Editing a minibinder against a DUF2283 protein

The target is a DUF2283 domain-containing protein from Mycobacteriaceae: MDETPRATYAVDSDDPQYAGTIYTLHEFDDGSVLVSLEYADGSALEAGYLYAEEIDGLSESELLAEIDQAIRAAGLPSRGDTVTPS

The starting binder is: SEKEIEELLREIDELFEELREKVRGHKKRENFLRYTRNLLKKARKEKIIHHKIIMLRFIRNAYERLLARVN

Computed backbone of the complex, before any changes:
């Protein structure tokens, strides 16, 4: 498991339950991506997995579109802006 | 709800059985199935019902996407 996620995004929602919540992406050696939902209290939920063949050859914008579709299909709010660690 | 969880688990088992035969011999797809079985174990242990449903929907949706690709 990587120490640093490949990317971090805000959750795009006005719902208080998602306040301060983020999506993190972890890429594995085979090119697959784990999507985690991380709450402000530090707890985390493994919210999805995109297998390598499904996302092979996608641009960054295409990958993010696939992630948005998968998130919405699971009933989660949309991915928002990129978050830079402070 | 408990009923949605039961339906998702049934769908996942049915999709898994169909997928395991269609991905035989394909190393990356077999690894995907093994990994998602581990995610399923975590989902079954999840005590927060809303979180469990989210995890199960992701697994079911991922299996449906793979099945569409291999058919």
């Amino acid at each position: 498991m990587d120490e640093t996620p490949r990317a971090t995004y805000a959750v795009d929602s006005d719902d208080p339950q998602y306040a301060g919540t983020i999506y993190t992406l972890h890429e594995f050696d085979d090119g697959s991506v784990l999507v985690s939902l991380e709450y402000a209290d530090g707890s985390a939920l493994e919210a999805g997995y995109l297998y390598a063949e499904e996302i092979d050859g996608l641009s960054e914008s295409e990958l993010l579109a696939e992630i948005d579709q998968a998130i919405r299909a699971a009933g989660l709010p949309s991915r928002g802006d990129t978050v830079t660690p402070s | 709800s408990e009923k949605e969880i039961e339906e998702l688990l049934r769908e996942i088992d049915e999709l898994f059985e169909e997928l395991r035969e269609k991905v035989r011999g394909h190393k990356k797809r077999e690894n995907f199935l093994r990994y998602t079985r581990n995610l399923l174990k975590k989902a079954r242990k999840e005590k927060i019902i809303h979180h469990k449903i989210i995890m199960l929907r992701f697994i079911r949706n991922a299996y449906e996407r793979l099945l569409a690709r291999v058919n």

All structures and binding effects here are computed predictions, not experimental findings.

Introduced together into the binder, H51V, R57F and R65M give a much lower predicted affinity. Originally, binder H51 hydrogen-bonds to target Y39, binder R57 to the backbone of target A74, and binder R65 forms a salt bridge with target E54. The nonpolar replacements cannot make those bonds, and the mutant has no reliable docking position. No single edit can be blamed, and the starting design remains the incumbent.

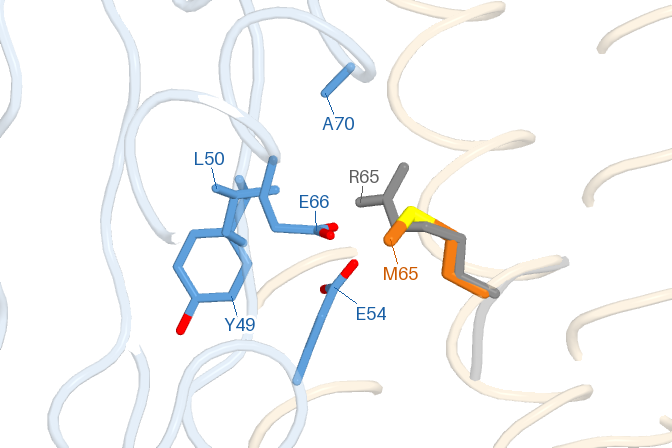
R65M on the earlier pose, with the old side chain gray, the new one orange and target residues, including E54 and E66, blue. These views use one predicted model apiece and draw its polar contacts as dashes; some don't hold up in repeat predictions, and the text doesn't count them.

What R57P alone produces is far weaker predicted binding, with no dependable placement on the target. Proline gives up the arginine's hydrogen bond to target A74 and, lacking a backbone NH, probably also distorts the binder's third helix.

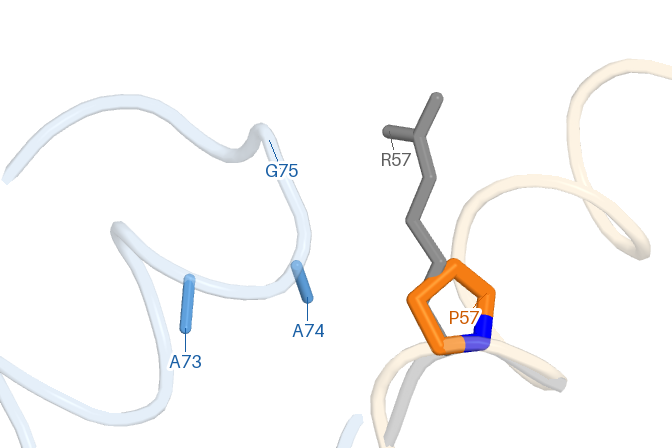
R57P on the earlier pose, beside target A73, A74 and G75.

The K28N, I54K and R57M mutant shows sharply reduced binding in the model and cannot be placed with confidence. Binder K28 only grazes target D30, but binder I54 rests against target L45 and L76. Putting a charge among those leucines is a plausible cost, as is losing the arginine again.

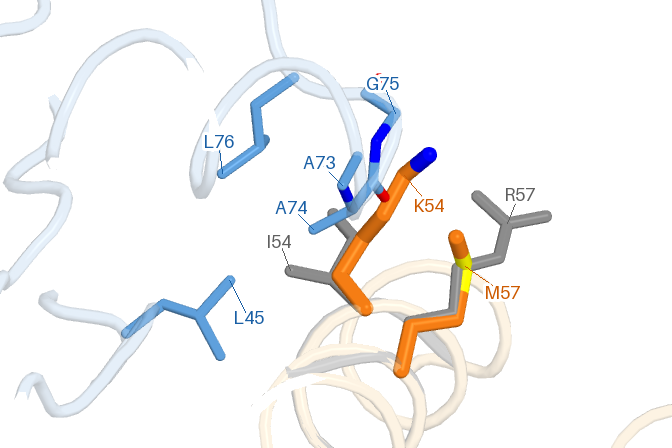
I54K and R57M on the earlier pose, near target L45, A74 and L76.

Per the model, L39Y moves binding upward. The leucine, on the binder's second helix, touches only target E46. Tyrosine hydrogen-bonds to the backbone of target E46 and A47 and lies against G48 and Y49, suggesting that a ring with a polar tip suits this strand. Although binder F32 and Y35 lose their packing with target Y49, this mutant becomes the incumbent.

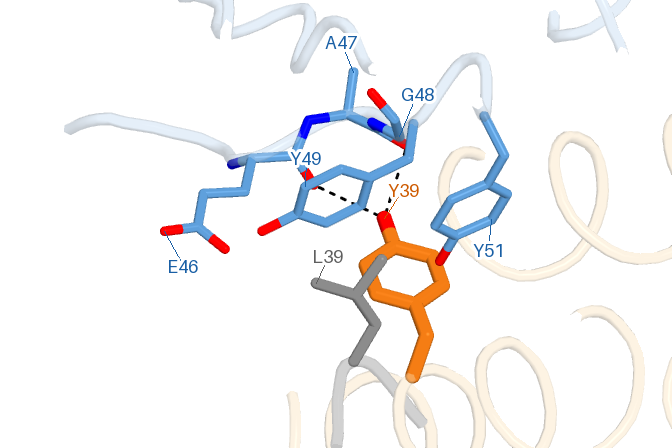
L39Y alongside target E46, A47, G48 and Y49.

Next is R29E, and the predicted call is little change in binding. A salt bridge to target E53 gives way to hydrogen bonds and packing with target Y51, perhaps a roughly even trade. The incumbent keeps its arginine.

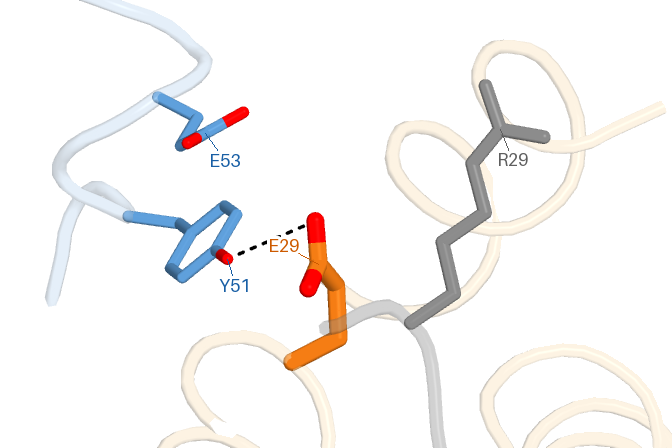
R29E with target Y51 and E53.

For H26Y, the computed verdict is weakened binding. The histidine, in a binder loop, just brushes target E53, and tyrosine finds no lasting partner. Packing elsewhere is both gained and lost, so the contacts offer no clear explanation.

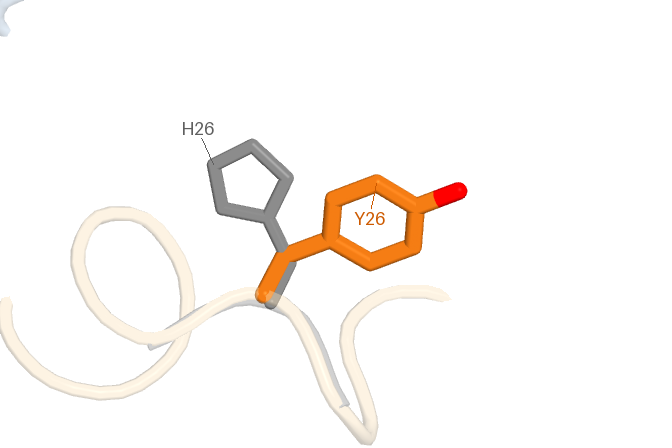
H26Y with the old binder overlaid on the new pose and no target residue close enough to draw.

Placed in the incumbent, F58L gives a severely compromised predicted affinity. The phenylalanine spans target A47 and G48 on the strand and A70, I71 and A74 on a helix. Leucine is also hydrophobic but may be too short to fill that space, and the mutant docks unreliably.

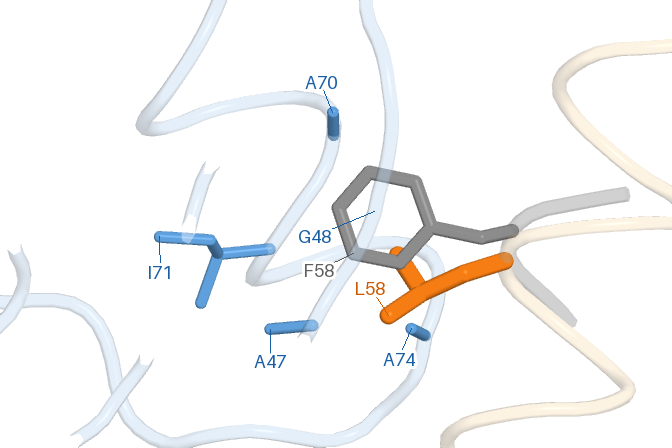
F58L among target A47, G48, A70, I71 and A74.

What T36M, F58M and N61H produce together is much tighter modelled binding. The binder shifts, and its residue 36 moves from target Y51 to Y49. Binder M58 lies along target E46, A47 and G48, perhaps using a reach and flexibility that leucine lacks. Binder H61 packs against target A70 and A73, replacing a hydrogen bond to the A73 backbone. Binder F32 and Y35 regain target Y49, while binder Y39 loses several contacts. The credit cannot be divided, and all three edits carry forward.

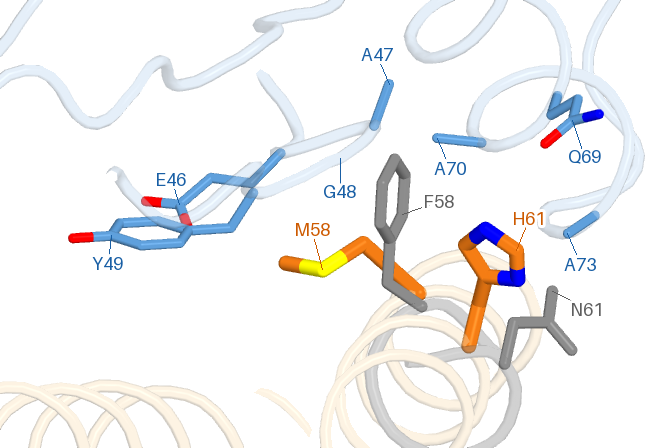
F58M and N61H with target E46, A47, G48, A70 and A73.

The M58K mutant shows greatly reduced predicted binding and no trustworthy pose. Lysine is about as long as methionine, but would probably bury its charge against target A47 and G48, a cost that nearby target E46 apparently cannot offset.

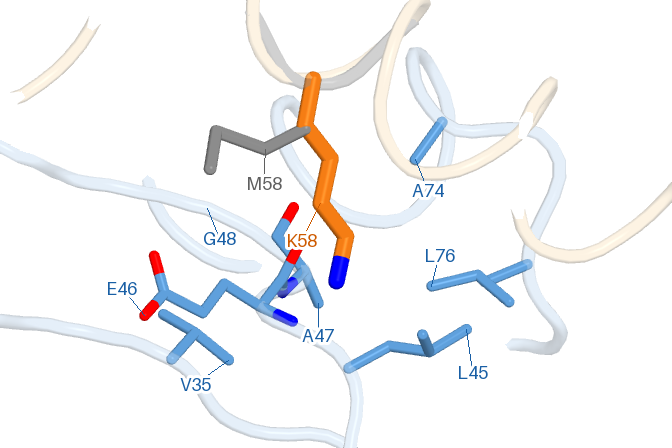
M58K on the earlier pose, near target E46, A47, G48 and A74.

According to the model, binding rises after N31R, Y35R and M55Q. Binder R35 gives up the tyrosine's hydrogen bond to target E46, but pairs with target D30, packs against F28 and Y49, and hydrogen-bonds to Y49. Binder Q55 keeps the methionine's contact with target L45 and adds a hydrogen bond to target E46, which also gains a salt bridge from binder K42. Binder R31 skims target D29 and D30, where asparagine has no stable contact. The set seems to suit this acidic surface and joins the incumbent.

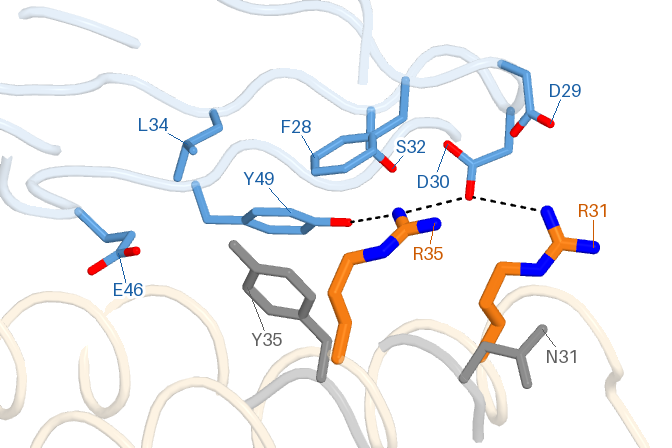
Y35R and N31R with target F28, D29, D30 and Y49.

Next come R29N, R57P and R65W, and the predicted call is a steep loss of binding. In the incumbent, binder R29 pairs with target E53, and binder R65 with target E54 and E66. The mutant removes those charges and has no convincing pose. Since R57P is already very damaging alone, this says little about the other two edits.

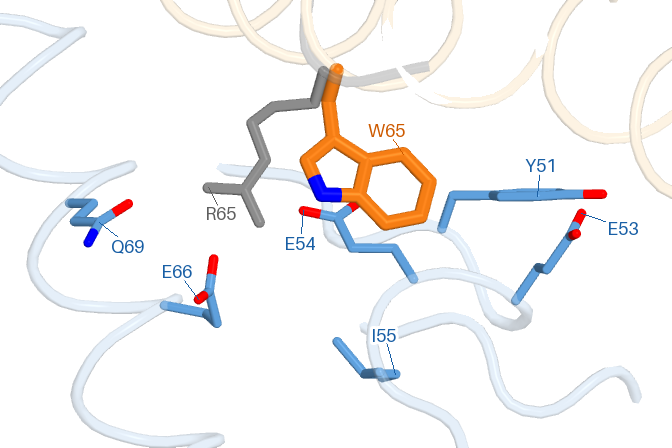
R65W on the earlier pose, near target E54, E66 and Q69.

For V70L, the computed verdict is improved binding. Neither side chain makes steady contact with the target, so the contacts do not explain it. Leucine favors helices more than valine does and might stabilize the end of the binder's third helix. The edit is kept.

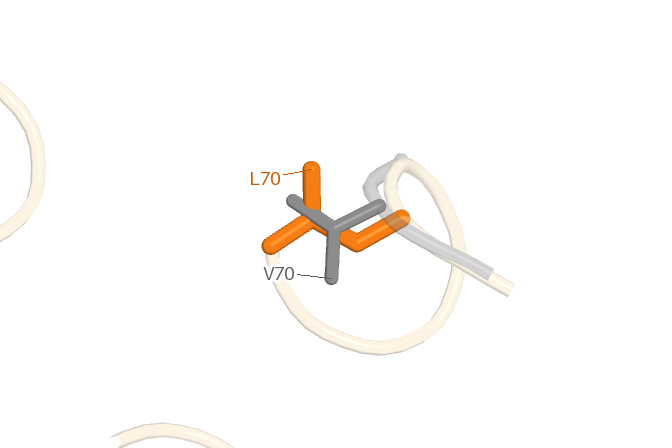
V70L, with no target residue close enough to draw.

Introduced together, R29P, Y39L and L66I give a far lower predicted affinity. Binder P29 loses the salt bridge to target E53 and the backbone hydrogen bond to target Y51. Binder L39 still reaches target E46 but no longer Y49, whereas binder I66 keeps the leucine's contacts. That makes the first two edits the likelier causes.

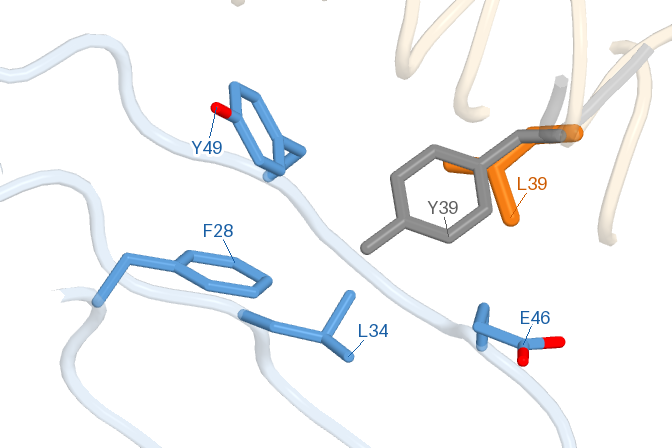
Y39L with target F28, L34, E46 and Y49.

What Q55E produces is weaker predicted binding. Packing against target L45 survives, but the hydrogen bond to target E46 is replaced by two negative charges side by side. With the shape nearly unchanged, repulsion is the likely reason.

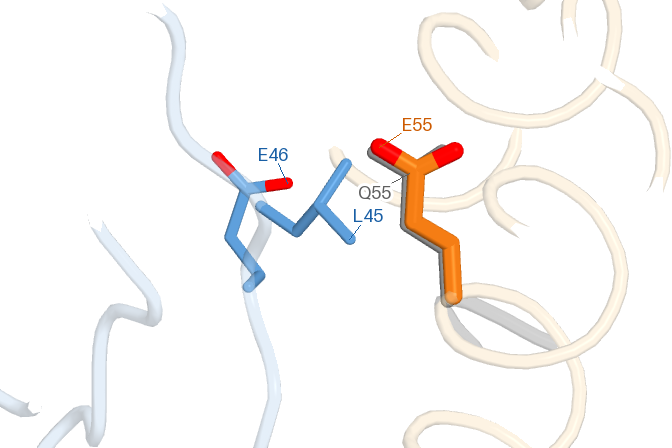
Q55E beside target L45 and E46.

The M36Y mutant shows reduced binding in the model. Where methionine rests on target Y49, tyrosine hydrogen-bonds to that residue's backbone and to target E54, and touches target Y51. However, the binder shifts, and its R29 loses hold of target Y51 and E53. The new bonds apparently do not repay that disruption.

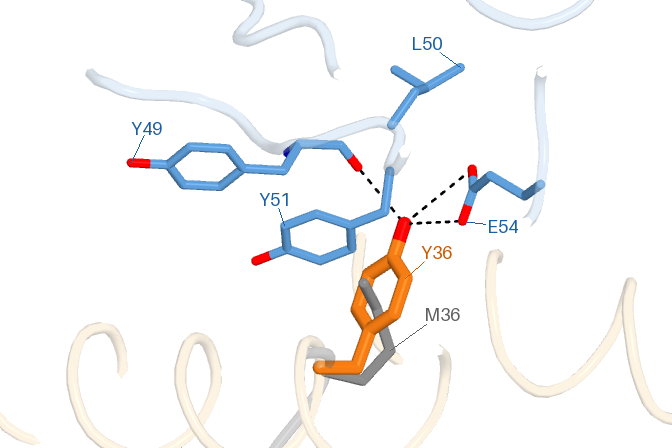
M36Y near target Y49, Y51 and E54, with the old binder overlaid on the new pose.

Per the model, binding falls steeply after M36R, Y39T and R69K. Binder R36 gains a salt bridge to target E54, but binder T39 trades packing with target E46 and Y49 for a hydrogen bond to Y51, and binder K69 loses the salt bridge to target E53. The pose again shifts, separating binder R29 from target Y51. Any of the three edits could contribute.

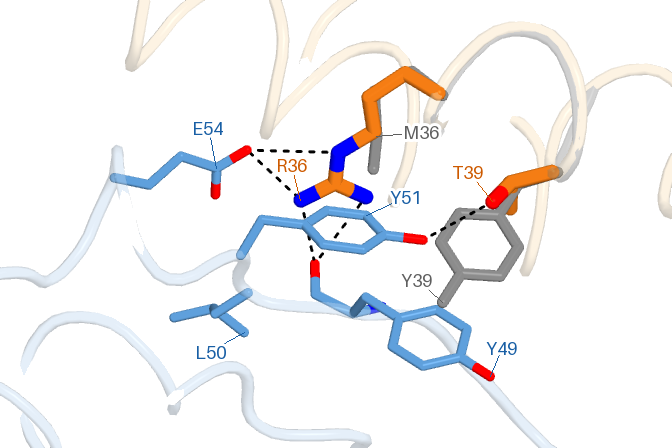
M36R and Y39T near target Y49, Y51 and E54, with the old binder overlaid on the new pose.

With R31L, K42Y and M58P, the predicted call is much weaker binding. The first two edits remove salt bridges to target D29 and E46, respectively, and make no stable contacts in return. Binder P58 still touches the target strand but probably strains its own helix, and binder F32 and R35 both let go of target Y49.

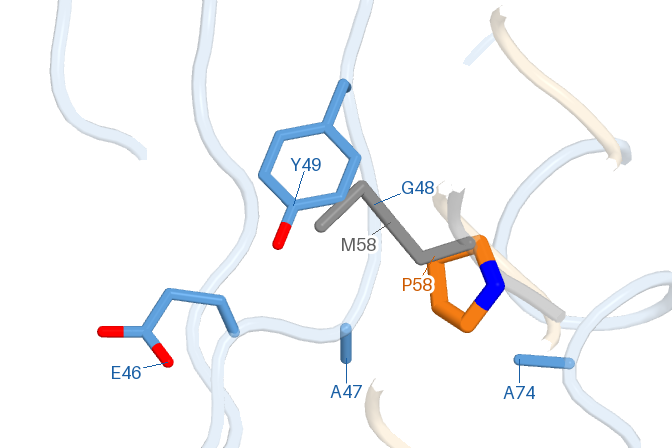
M58P with target E46, A47, G48, Y49 and A74.

The best design carries N31R, Y35R, T36M, L39Y, M55Q, F58M, N61H and V70L, and is predicted to bind far better than the start: SEKEIEELLREIDELFEELREKVRGHKKRERFLRRMRNYLKKARKEKIIHHKIIQLRMIRHAYERLLARLN

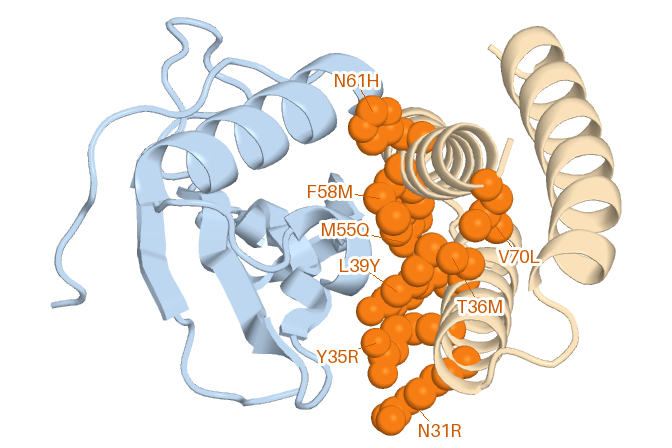
The final complex, with the target pale blue, the binder pale orange and side chains that differ from the start as orange spheres.

The predictions favor a binder whose second and third helices cover the target's L45 to Y51 stretch and the helix around A70 with uncharged side chains. That means binder F32, M36 and Y39 around target Y49, a hydrophobic binder I54 against target L45 and L76, and a flexible binder M58 along the strand, with H61 beside it. Of these, only the tyrosine at 39 has its benefit isolated.

Around that center, they favor positive charges facing the target's acids, at binder R31, R35, K42, R65 and R69, although position 29 accepts either arginine or glutamate. They also favor hydrogen bonds from binder H51 to target Y39, from binder R57 to the target A74 backbone, and from a neutral binder Q55 to target E46. They disfavor proline in the interface helices, lysine in the hydrophobic center, leucine at binder position 58, an acid beside target E46, and bulkier residues at binder position 36 that gain bonds while displacing established contacts.